Recognition of a bacterial DNA starvation protein by a helical minibinder

The target, a bacterial DNA starvation/stationary phase protection protein: MRAPTFGALLVFSLLSRIDYLKTHNFHWNVTGPQFHSLHEMFEEQYTELAQAVDTIAERIRTIGYQAPGSYSEFGELASVQETRGAPEAQEMVRLLVEGNETVVRTAREVLSAAERANDESTTDLLMKRMRTHEKTAWMLRSTVQ

The starting binder, 63 residues long: MNRSDFADEAEWQAALRLLRKPLAYLQGQLDLGERTGWYSDFYISQVKYAIRMVEEAIAEAKQ

Structure prediction before any mutation:
Amino acid sequence: MRAPTFGALLVFSLLSRIDYLKTHNFHWNVTGPQFHSLHEMFEEQYTELAQAVDTIAERIRTIGYQAPGSYSEFGELASVQETRGAPEAQEMVRLLVEGNETVVRTAREVLSAAERANDESTTDLLMKRMRTHEKTAWMLRSTVQ
Amino acid sequence: MNRSDFADEAEWQAALRLLRKPLAYLQGQLDLGERTGWYSDFYISQVKYAIRMVEEAIAEAKQ
Repeated sequence: MRAPTFGALLVFSLLSRIDYLKTHNFHWNVTGPQFHSLHEMFEEQYTELAQAVDTIAERIRTIGYQAPGSYSEFGELASVQETRGAPEAQEMVRLLVEGNETVVRTAREVLSAAERANDESTTDLLMKRMRTHEKTAWMLRSTVQ
Repeated sequence: MNRSDFADEAEWQAALRLLRKPLAYLQGQLDLGERTGWYSDFYISQVKYAIRMVEEAIAEAKQ
């Protein structure tokens, strides 16, 4: 029965990684009249996310499970990225709002399981992640009014 | 999370259904990448891996 709880935390970790990868890519590829503000905001967000991904992976290892993905693959992505274009700035923001809101919803499911297991350390982690992602979504949403 | 943590079958099934929202999101990311080319092969591989993990978590919860 530990598998469903671990599975949810693993999914949360992977969603957080996906959110990071997208934010990081958009930071380097954003253009347009809001370039300066979005470039800076995306950098702040992906920098915070990079630390969060590490923290979540360490938590998975601490509770006795393997964390997914290799560091070498992650490092290769950070140095080289090949795509066929990029979304416009407004679409980048909408995609990041969707990603952050999905992370929040997933965090709520994992939070319920962690509370039932009396895992206060995972609960505290998830509550912090939820608050951060909710603020991030609000900031992003505010740029595309 | 295990079955005994819930009061009845309906509550258990509701918890399982909430895991399906991440699955729909992830599939949407694959579809978008195929239509637009905006996402790298590495990003797509991470999305596919996450889809498999969500599907496995749902399958295990159904026992």

The site is a largely helical surface, where the target's Leu10, Val11, Leu14, Leu15, Ile18 and Leu21 form a nonpolar strip bordered by its Arg17, Lys22 and Glu109. The binder lays two helices along this strip, and the loop between them meets target residues 81 to 87. All structures and binding changes here are computed, and none is measured. Each candidate is made from, and compared with, the best design so far, called the template. Residues belong to the binder unless assigned to the target.

The first candidate has leucine in place of Ala15, glutamine in place of Leu26 and serine in place of Gly37. Ala15 has no steady contact, Leu26 rests on target Leu15, and Gly37 shares a backbone hydrogen bond with target Arg84. With these mutations, recognition is predicted to deteriorate sharply. No reliable arrangement of the complex emerges. A polar amide may suit target Leu15 poorly, but the three effects cannot be separated.

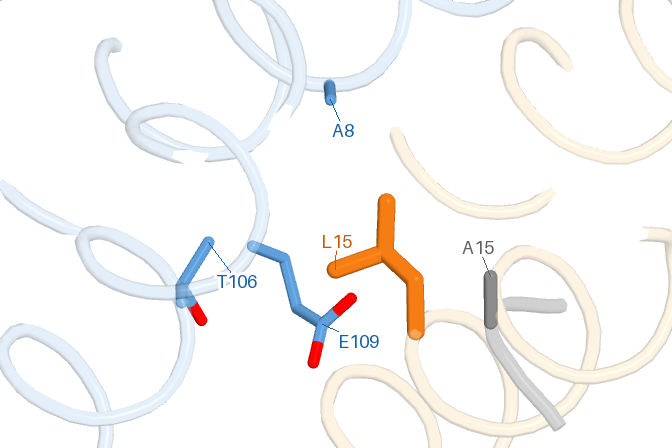
Leucine in place of Ala15, overlaid on the template's pose near target Ala8, Thr106 and Glu109, with the old side chain gray, the new one orange and the target's residues blue. Only one of the repeated predictions is pictured each time, with dashes for its possible hydrogen bonds; the text goes by what most predictions agree on, which may be fewer bonds.

Next, isoleucine stands in place of Phe42, which touches target Leu21, Phe74 and Leu77, and tryptophan in place of Tyr49, which touches target Leu14. The modelled complex is likely no tighter or looser than the template's. Ile42 keeps both leucines but loses target Phe74, while Trp49 adds target Pro68. Both positions seem to tolerate another nonpolar shape.

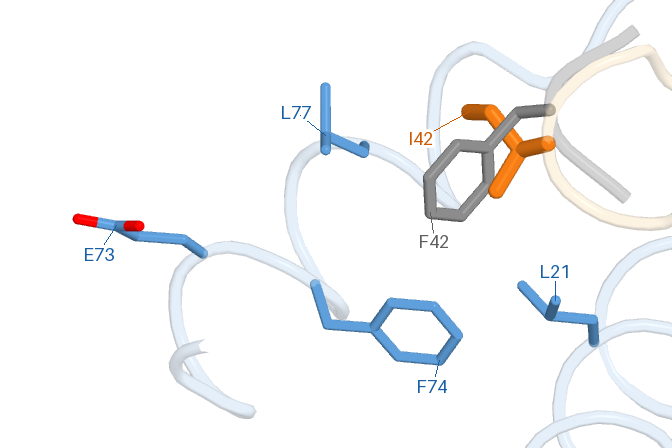
Isoleucine in place of Phe42, beside target Leu21, Phe74 and Leu77.

The third candidate puts methionine in place of Asp5, which grazes target Arg116, glutamine in place of Gly37, and tryptophan in place of Phe42, with its hydrophobic contacts. In the prediction, these seem to leave complex formation unaffected. Met5 finds no steady partner, Gln37 bonds through its backbone to target Arg84 and Gly85, and Trp42 trades target Leu77 for Ala78 and Gln81. Backbone bonding at position 37 apparently does not require glycine.

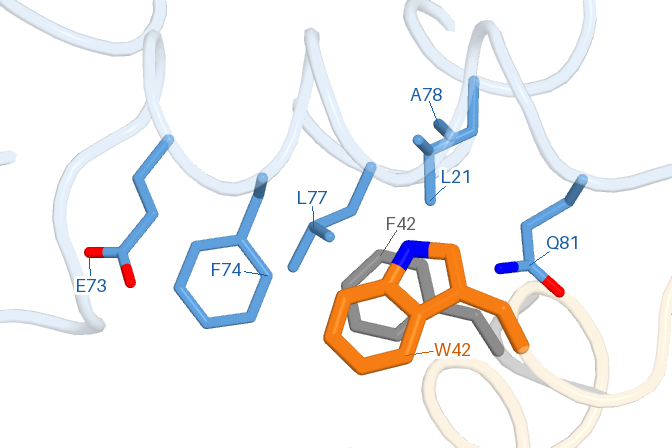
Tryptophan in place of Phe42, among target Leu21, Phe74, Ala78 and Gln81.

Methionine in place of Leu26, on target Leu15, is paired with tyrosine in place of Met53, on target Leu10 and Leu14. Recognition is expected to continue essentially unaltered. Met26 also reaches target Ile18, and Tyr53 shifts to target Gly7, Leu10 and Val11. One nonpolar covering of the strip may be about as good as another.

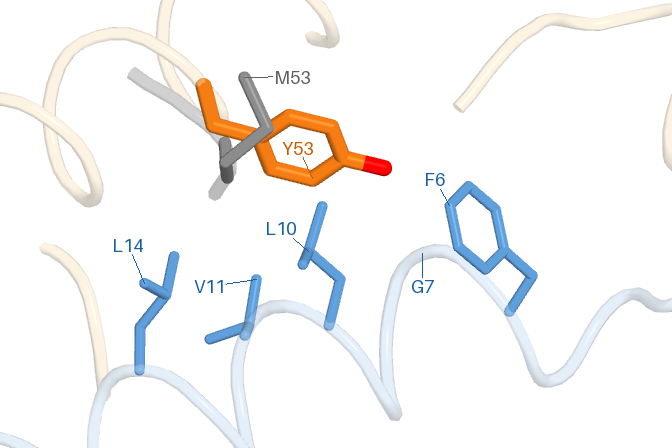
Tyrosine in place of Met53, near target Gly7, Leu10 and Val11.

The fifth candidate has tyrosine in place of Leu26, again over target Leu15, and valine in place of Ala57, which has no steady contact. Its complex is computed to be tighter, and it becomes the template. Tyr26 keeps the same partner, Val57 meets target Phe6 and Leu10, and Phe6 and Leu19 of the binder gain target Ala3 and Gly7. Valine plausibly extends the hydrophobic interface, though neither mutation is tested alone.

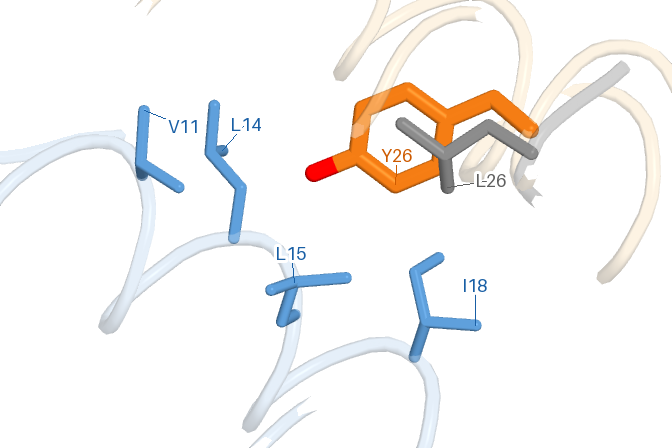
Tyrosine in place of Leu26, beside target Leu15 and Ile18.

Leucine in place of the noncontacting Ala15 now accompanies glycine in place of Pro22, which lies on target Val11 and Leu15, and asparagine in place of Ser40, which touches target Gln81. The set seems to strongly disfavor the predicted complex. The binder has no dependable placement, so there are no contacts to explain the loss.

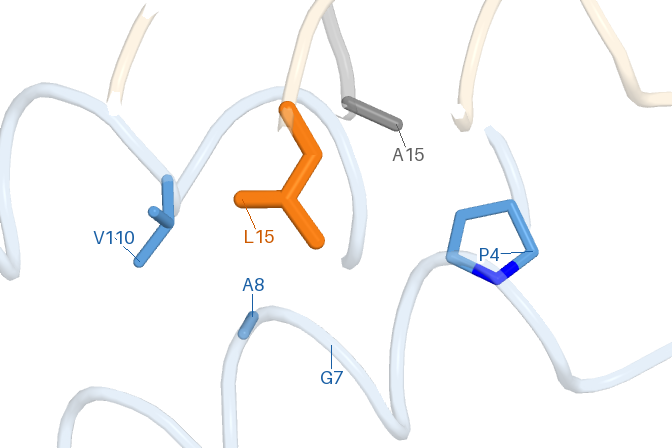
Leucine in place of Ala15, near target Pro4, Gly7 and Ala8.

Glycine in place of Pro22 recurs with lysine in place of Leu32, which touches target Leu95, and glutamate in place of Met53, now only brushing target Leu10 and Leu14. Predicted recognition deteriorates greatly, and the binding geometry is uncertain. Two charges arrive where leucines were the partners, which may be costly, although they need not be equally so.

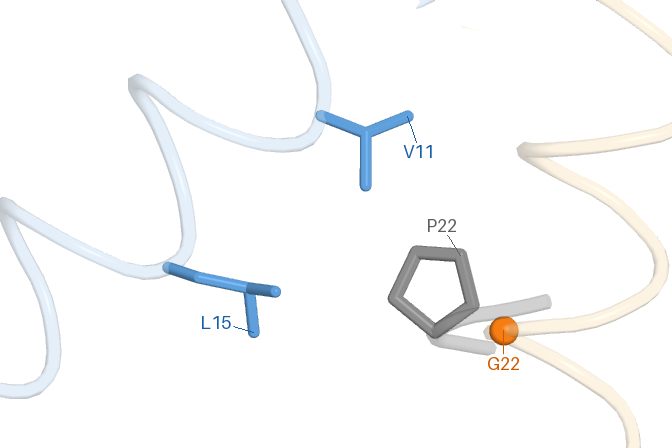
Glycine in place of Pro22, opposite target Val11 and Leu15.

The eighth candidate carries glutamate in place of Tyr25, leucine in place of Gly37 and arginine in place of the lightly engaged Met53. Tyr25 touches target Leu15, Glu98 and Thr102 and hydrogen-bonds to target Lys22, while Gly37 bonds to the backbone of target Arg84 and Gly85. The modelled complex is likely far looser. The binder shifts, none of the new residues holds a contact, and Gln29 loses its bond to target Lys22. Exchanging a well-connected ring for a carboxylate near target Glu98 is a plausible cause.

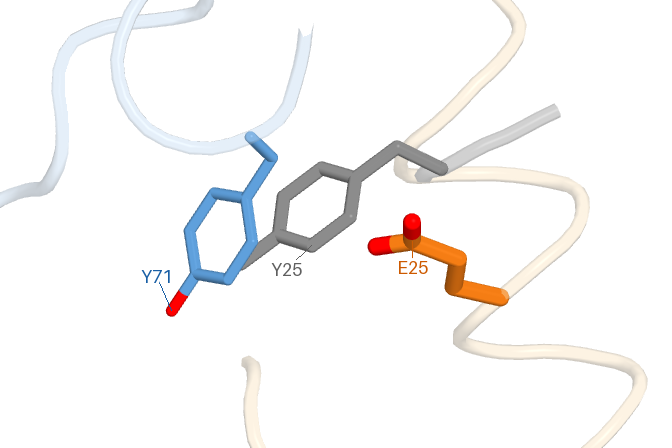
Glutamate in place of Tyr25, with the old binder overlaid on the new pose and target Tyr71 shown.

Isoleucine in place of Leu18, which touches target Ala8 and Val110, comes with glycine in place of Pro22 and leucine in place of Tyr26, both neighbors of target Leu15. These seem to favor complex formation in the prediction, and all three are carried forward. Ile18 meets target Ala8, Val11 and Glu109, Gly22 makes only faint contact, Leu26 retains target Leu15, and Glu11 gains a salt bridge to target Arg116. Losing proline may let the first helix settle differently, but the earlier results with Gly22 show that any benefit depends on context.

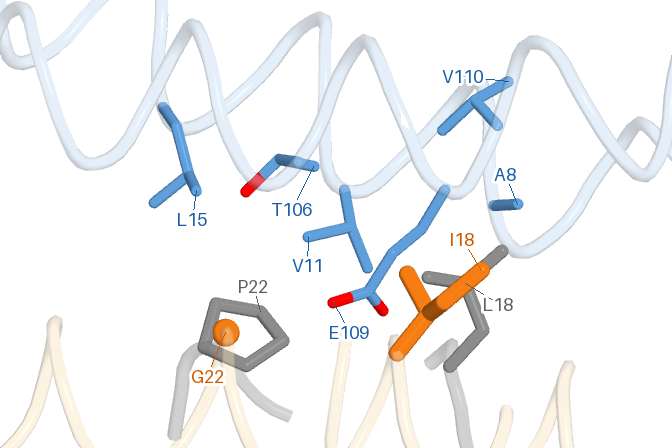
Isoleucine in place of Leu18 and glycine in place of Pro22, facing target Ala8, Val11, Leu15 and Glu109.

The tenth candidate combines leucine in place of Ala15, still without a partner, and lysine in place of Leu32, on target Leu95. Recognition is predicted to deteriorate severely, with no credible docking. Both candidates bearing Lys32 fare this way, suggesting that a charge suits this nonpolar spot poorly, though it is never tested alone.

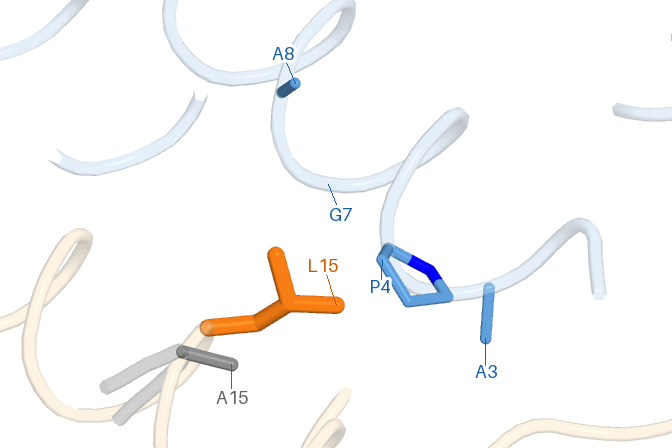
Leucine in place of Ala15, near target Ala3, Pro4, Gly7 and Ala8.

Leucine in place of Ala15 is next joined by leucine in place of Ile18, on target Ala8, Val11 and Glu109, and glutamate in place of Met53, on target Leu10, Leu14 and Pro68. The computed complex is likely no different in strength. Leu15 settles on target Gly7 and Ala8, Leu18 adds target Thr106, and Glu53 keeps only target Leu14. Thus Leu15 and Glu53 can both be accommodated, which sharpens the suspicion of Lys32.

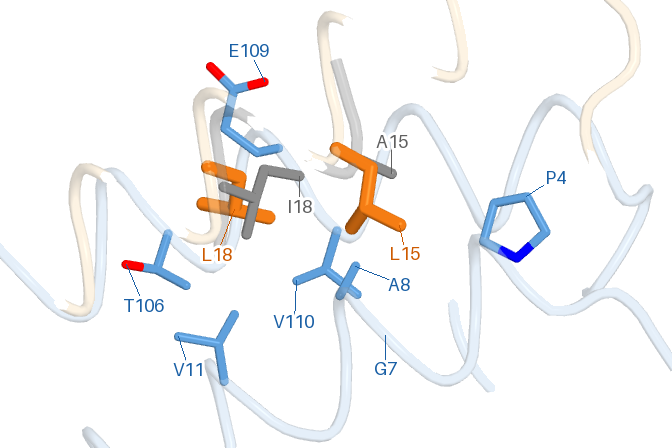
Leucine in place of both Ile18 and Ala15, against target Gly7, Ala8, Val11 and Thr106.

The twelfth candidate has arginine in place of Trp12 and leucine in place of Ala15, neither of which steadily touches the target, and asparagine in place of Ser40, beside target Gln81. The combination seems to favor the modelled complex and becomes the template. Arg12 stays out of contact, Leu15 covers target Gly7 and Ala8, and Asn40 keeps target Gln81. The two amino termini also engage: Met1 touches target Ala3, while target Arg2 takes a backbone hydrogen bond from Asp5 and a salt bridge from Glu11. This added surface may explain the gain, which cannot be assigned to one mutation.

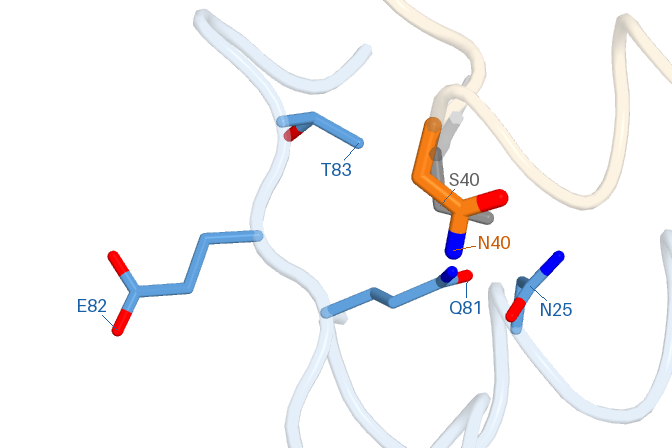
Asparagine in place of Ser40, near target Asn25 and Gln81.

Histidine in place of Phe6, on target Pro4, is paired with asparagine in place of Tyr39, on target Lys22 and Phe26. Recognition is expected to deteriorate. His6 has no steady partner, Asn39 exchanges its packing for a backbone bond to target Arg84, and Met1 and Asp5 lose their holds. The more polar replacements probably cannot make up for the lost nonpolar contact.

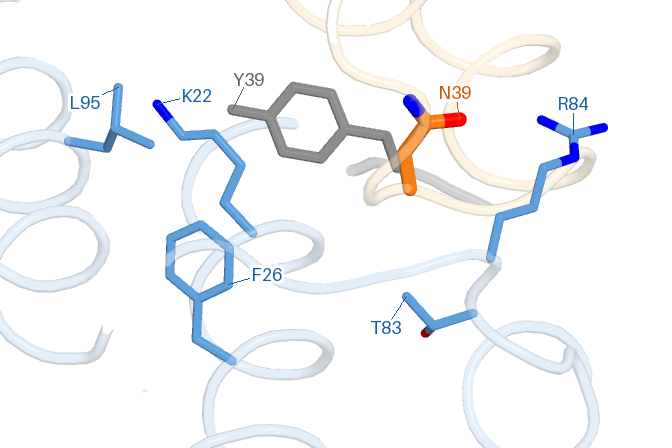
Asparagine in place of Tyr39, near target Lys22, Phe26 and Arg84.

The fourteenth candidate puts aspartate in place of Ala7, which skims target Arg2, leucine in place of Ile18, now on target Glu109 and Val110, and tryptophan in place of Tyr49, hydrogen-bonded to the backbone of target Gly69. Its predicted complex is likely about as tight as the template's. Asp7 forms a salt bridge with target Arg2, Leu18 spreads to target Ala8, Val11 and Thr106, and Trp49 lies on target Leu14 and Pro68. The new ion pair may be offset by losses, or worth little so near water.

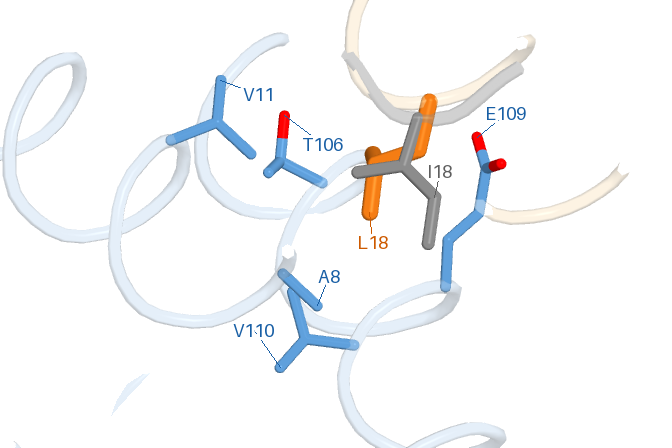
Leucine in place of Ile18, among target Ala8, Val11, Thr106 and Glu109.

Next come tryptophan in place of Leu15, on target Gly7 and Ala8, and phenylalanine in place of Leu19, on target Val11. They seem to disfavor the computed complex. Trp15 reaches target Glu109, Val110 and Ala113, and Phe19 adds target Gly7 and Ala8, but Glu11 loses target Pro4 and Ile18 loses target Val110. Two large rings a helical turn apart may crowd their neighbors out of position.

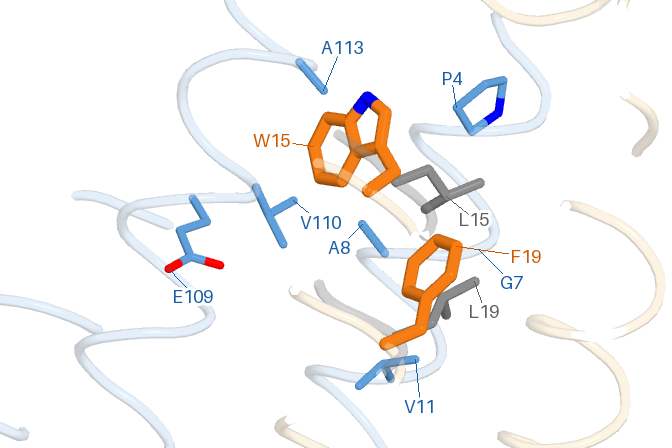
Tryptophan in place of Leu15 and phenylalanine in place of Leu19, near target Gly7, Ala8, Val11 and Val110.

Leucine in place of Ile18, on target Glu109 and Val110, returns with glutamate in place of Gln46, which touches target Leu21 and hydrogen-bonds to target Arg17. Predicted recognition continues much as before. Leu18 spreads as it did earlier, and Glu46 bonds to target Ser70 instead of pairing with the arginine. One hydrogen bond apparently substitutes for another.

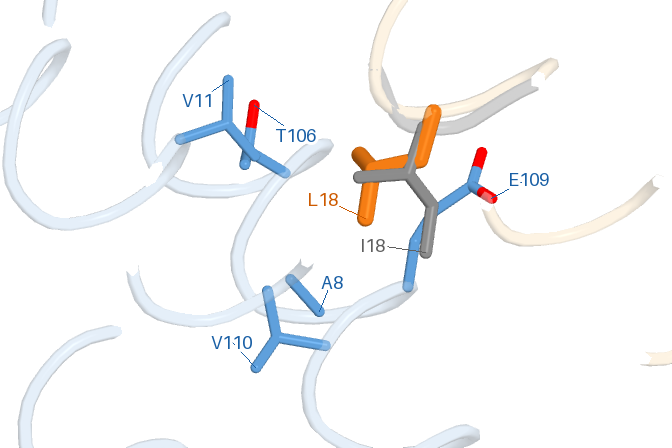
Leucine in place of Ile18, beside target Val11, Thr106 and Glu109.

The seventeenth candidate has glutamine in place of Glu11, the salt-bridge partner of target Arg2, lysine in place of Gly22, faintly touching target Val11 and Leu15, and valine in place of Asn40, beside target Gln81. The modelled complex is likely looser. Lys22 of the binder pairs with target Glu109 but lies near the like charge of target Arg105, and Val40 gains a backbone bond to target Asn25. Gln11 moves to target Arg116, and Met1 and Asp5 disengage. Repulsion and the loss of target Arg2 may outweigh the new bonds.

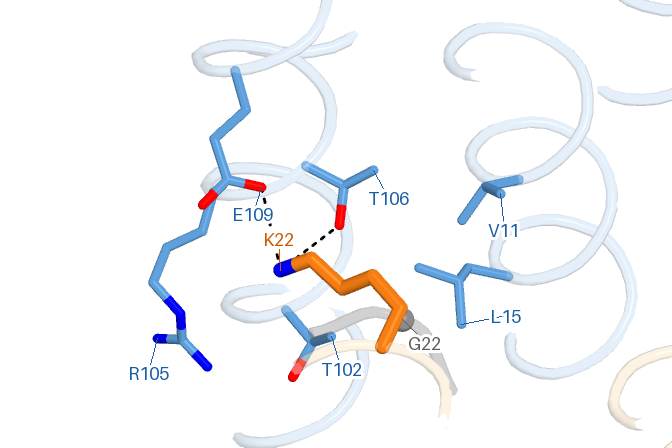
Lysine in place of Gly22, near target Arg105, Thr106 and Glu109.

Isoleucine in place of Lys21, which forms a salt bridge with target Glu109, accompanies tyrosine in place of Phe42, which touches target Leu21, Phe74 and Gln81. The pair seems to disfavor complex formation in the prediction. Ile21 only skirts target Thr102, Arg105 and Thr106, Tyr42 loses target Gln81, and Met1 and Asp5 again let go. Since position 42 has tolerated other shapes, the missing salt bridge is a reasonable suspect.

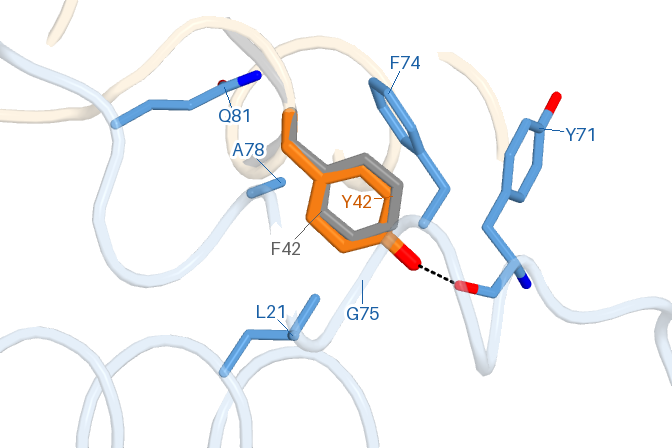
Tyrosine in place of Phe42, beside target Leu21, Phe74 and Gln81.

The nineteenth candidate has serine in place of Leu15, on target Gly7 and Ala8, tryptophan in place of Tyr43, on target Ile18, Leu21 and Lys22, and methionine in place of Ala50, on target Leu14. Recognition is predicted to deteriorate. Ser15 makes only glancing contact, Trp43 loses target Ile18, and Met50 adds target Arg17 and Ile18. Met1 and Asp5 detach, perhaps because serine is too small to support that end of the interface.

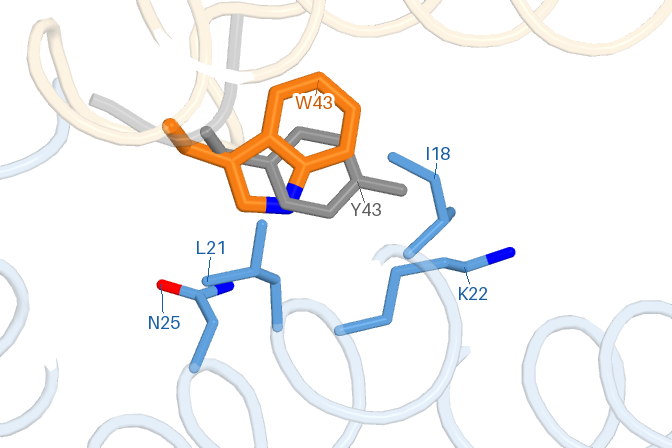
Tryptophan in place of Tyr43, near target Ile18, Leu21 and Lys22.

The best design is therefore the twelfth candidate, which has a confidently modelled interface and is predicted to bind far better than the start. It carries Arg12, Leu15, Ile18, Gly22, Asn40 and Val57, with Leu26 restored.

Its sequence: MNRSDFADEAERQALLRILRKGLAYLQGQLDLGERTGWYNDFYISQVKYAIRMVEEVIAEAKQ

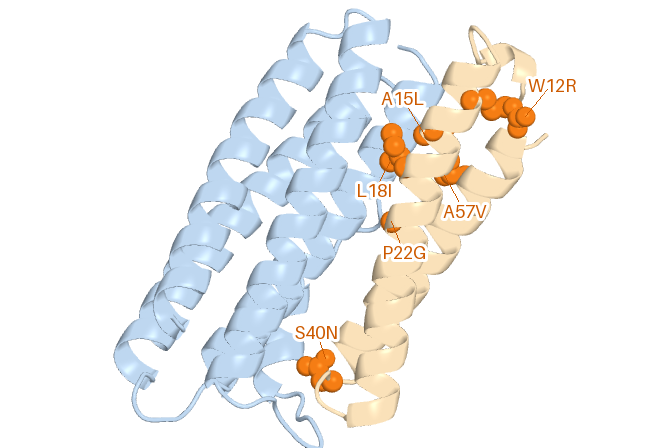
The whole final complex, with the target pale blue, the binder pale orange and side chains that differ from the start as orange spheres.

The predictions favor a binder that covers the target's nonpolar strip with Leu19, Leu26, Tyr43, Ala50 and Val54, and keeps aromatic rings at 25, 38 and 39. Tyr25 and Gln29 supply hydrogen bonds to target Lys22. Medium aliphatic side chains suit positions 15 and 18, Glu11 and Lys21 complement target Arg2 and Glu109, and Met1, Asp5 and Phe6 hold the target's amino terminus. Position 42 accepts several hydrophobic shapes, and 46, 49 and 53 allow some variation. On the evidence of combined mutations, the predictions disfavor a charge at 25 or 32, paired large rings at 15 and 19, polar replacements at 6 and 39, and the loss of either salt bridge.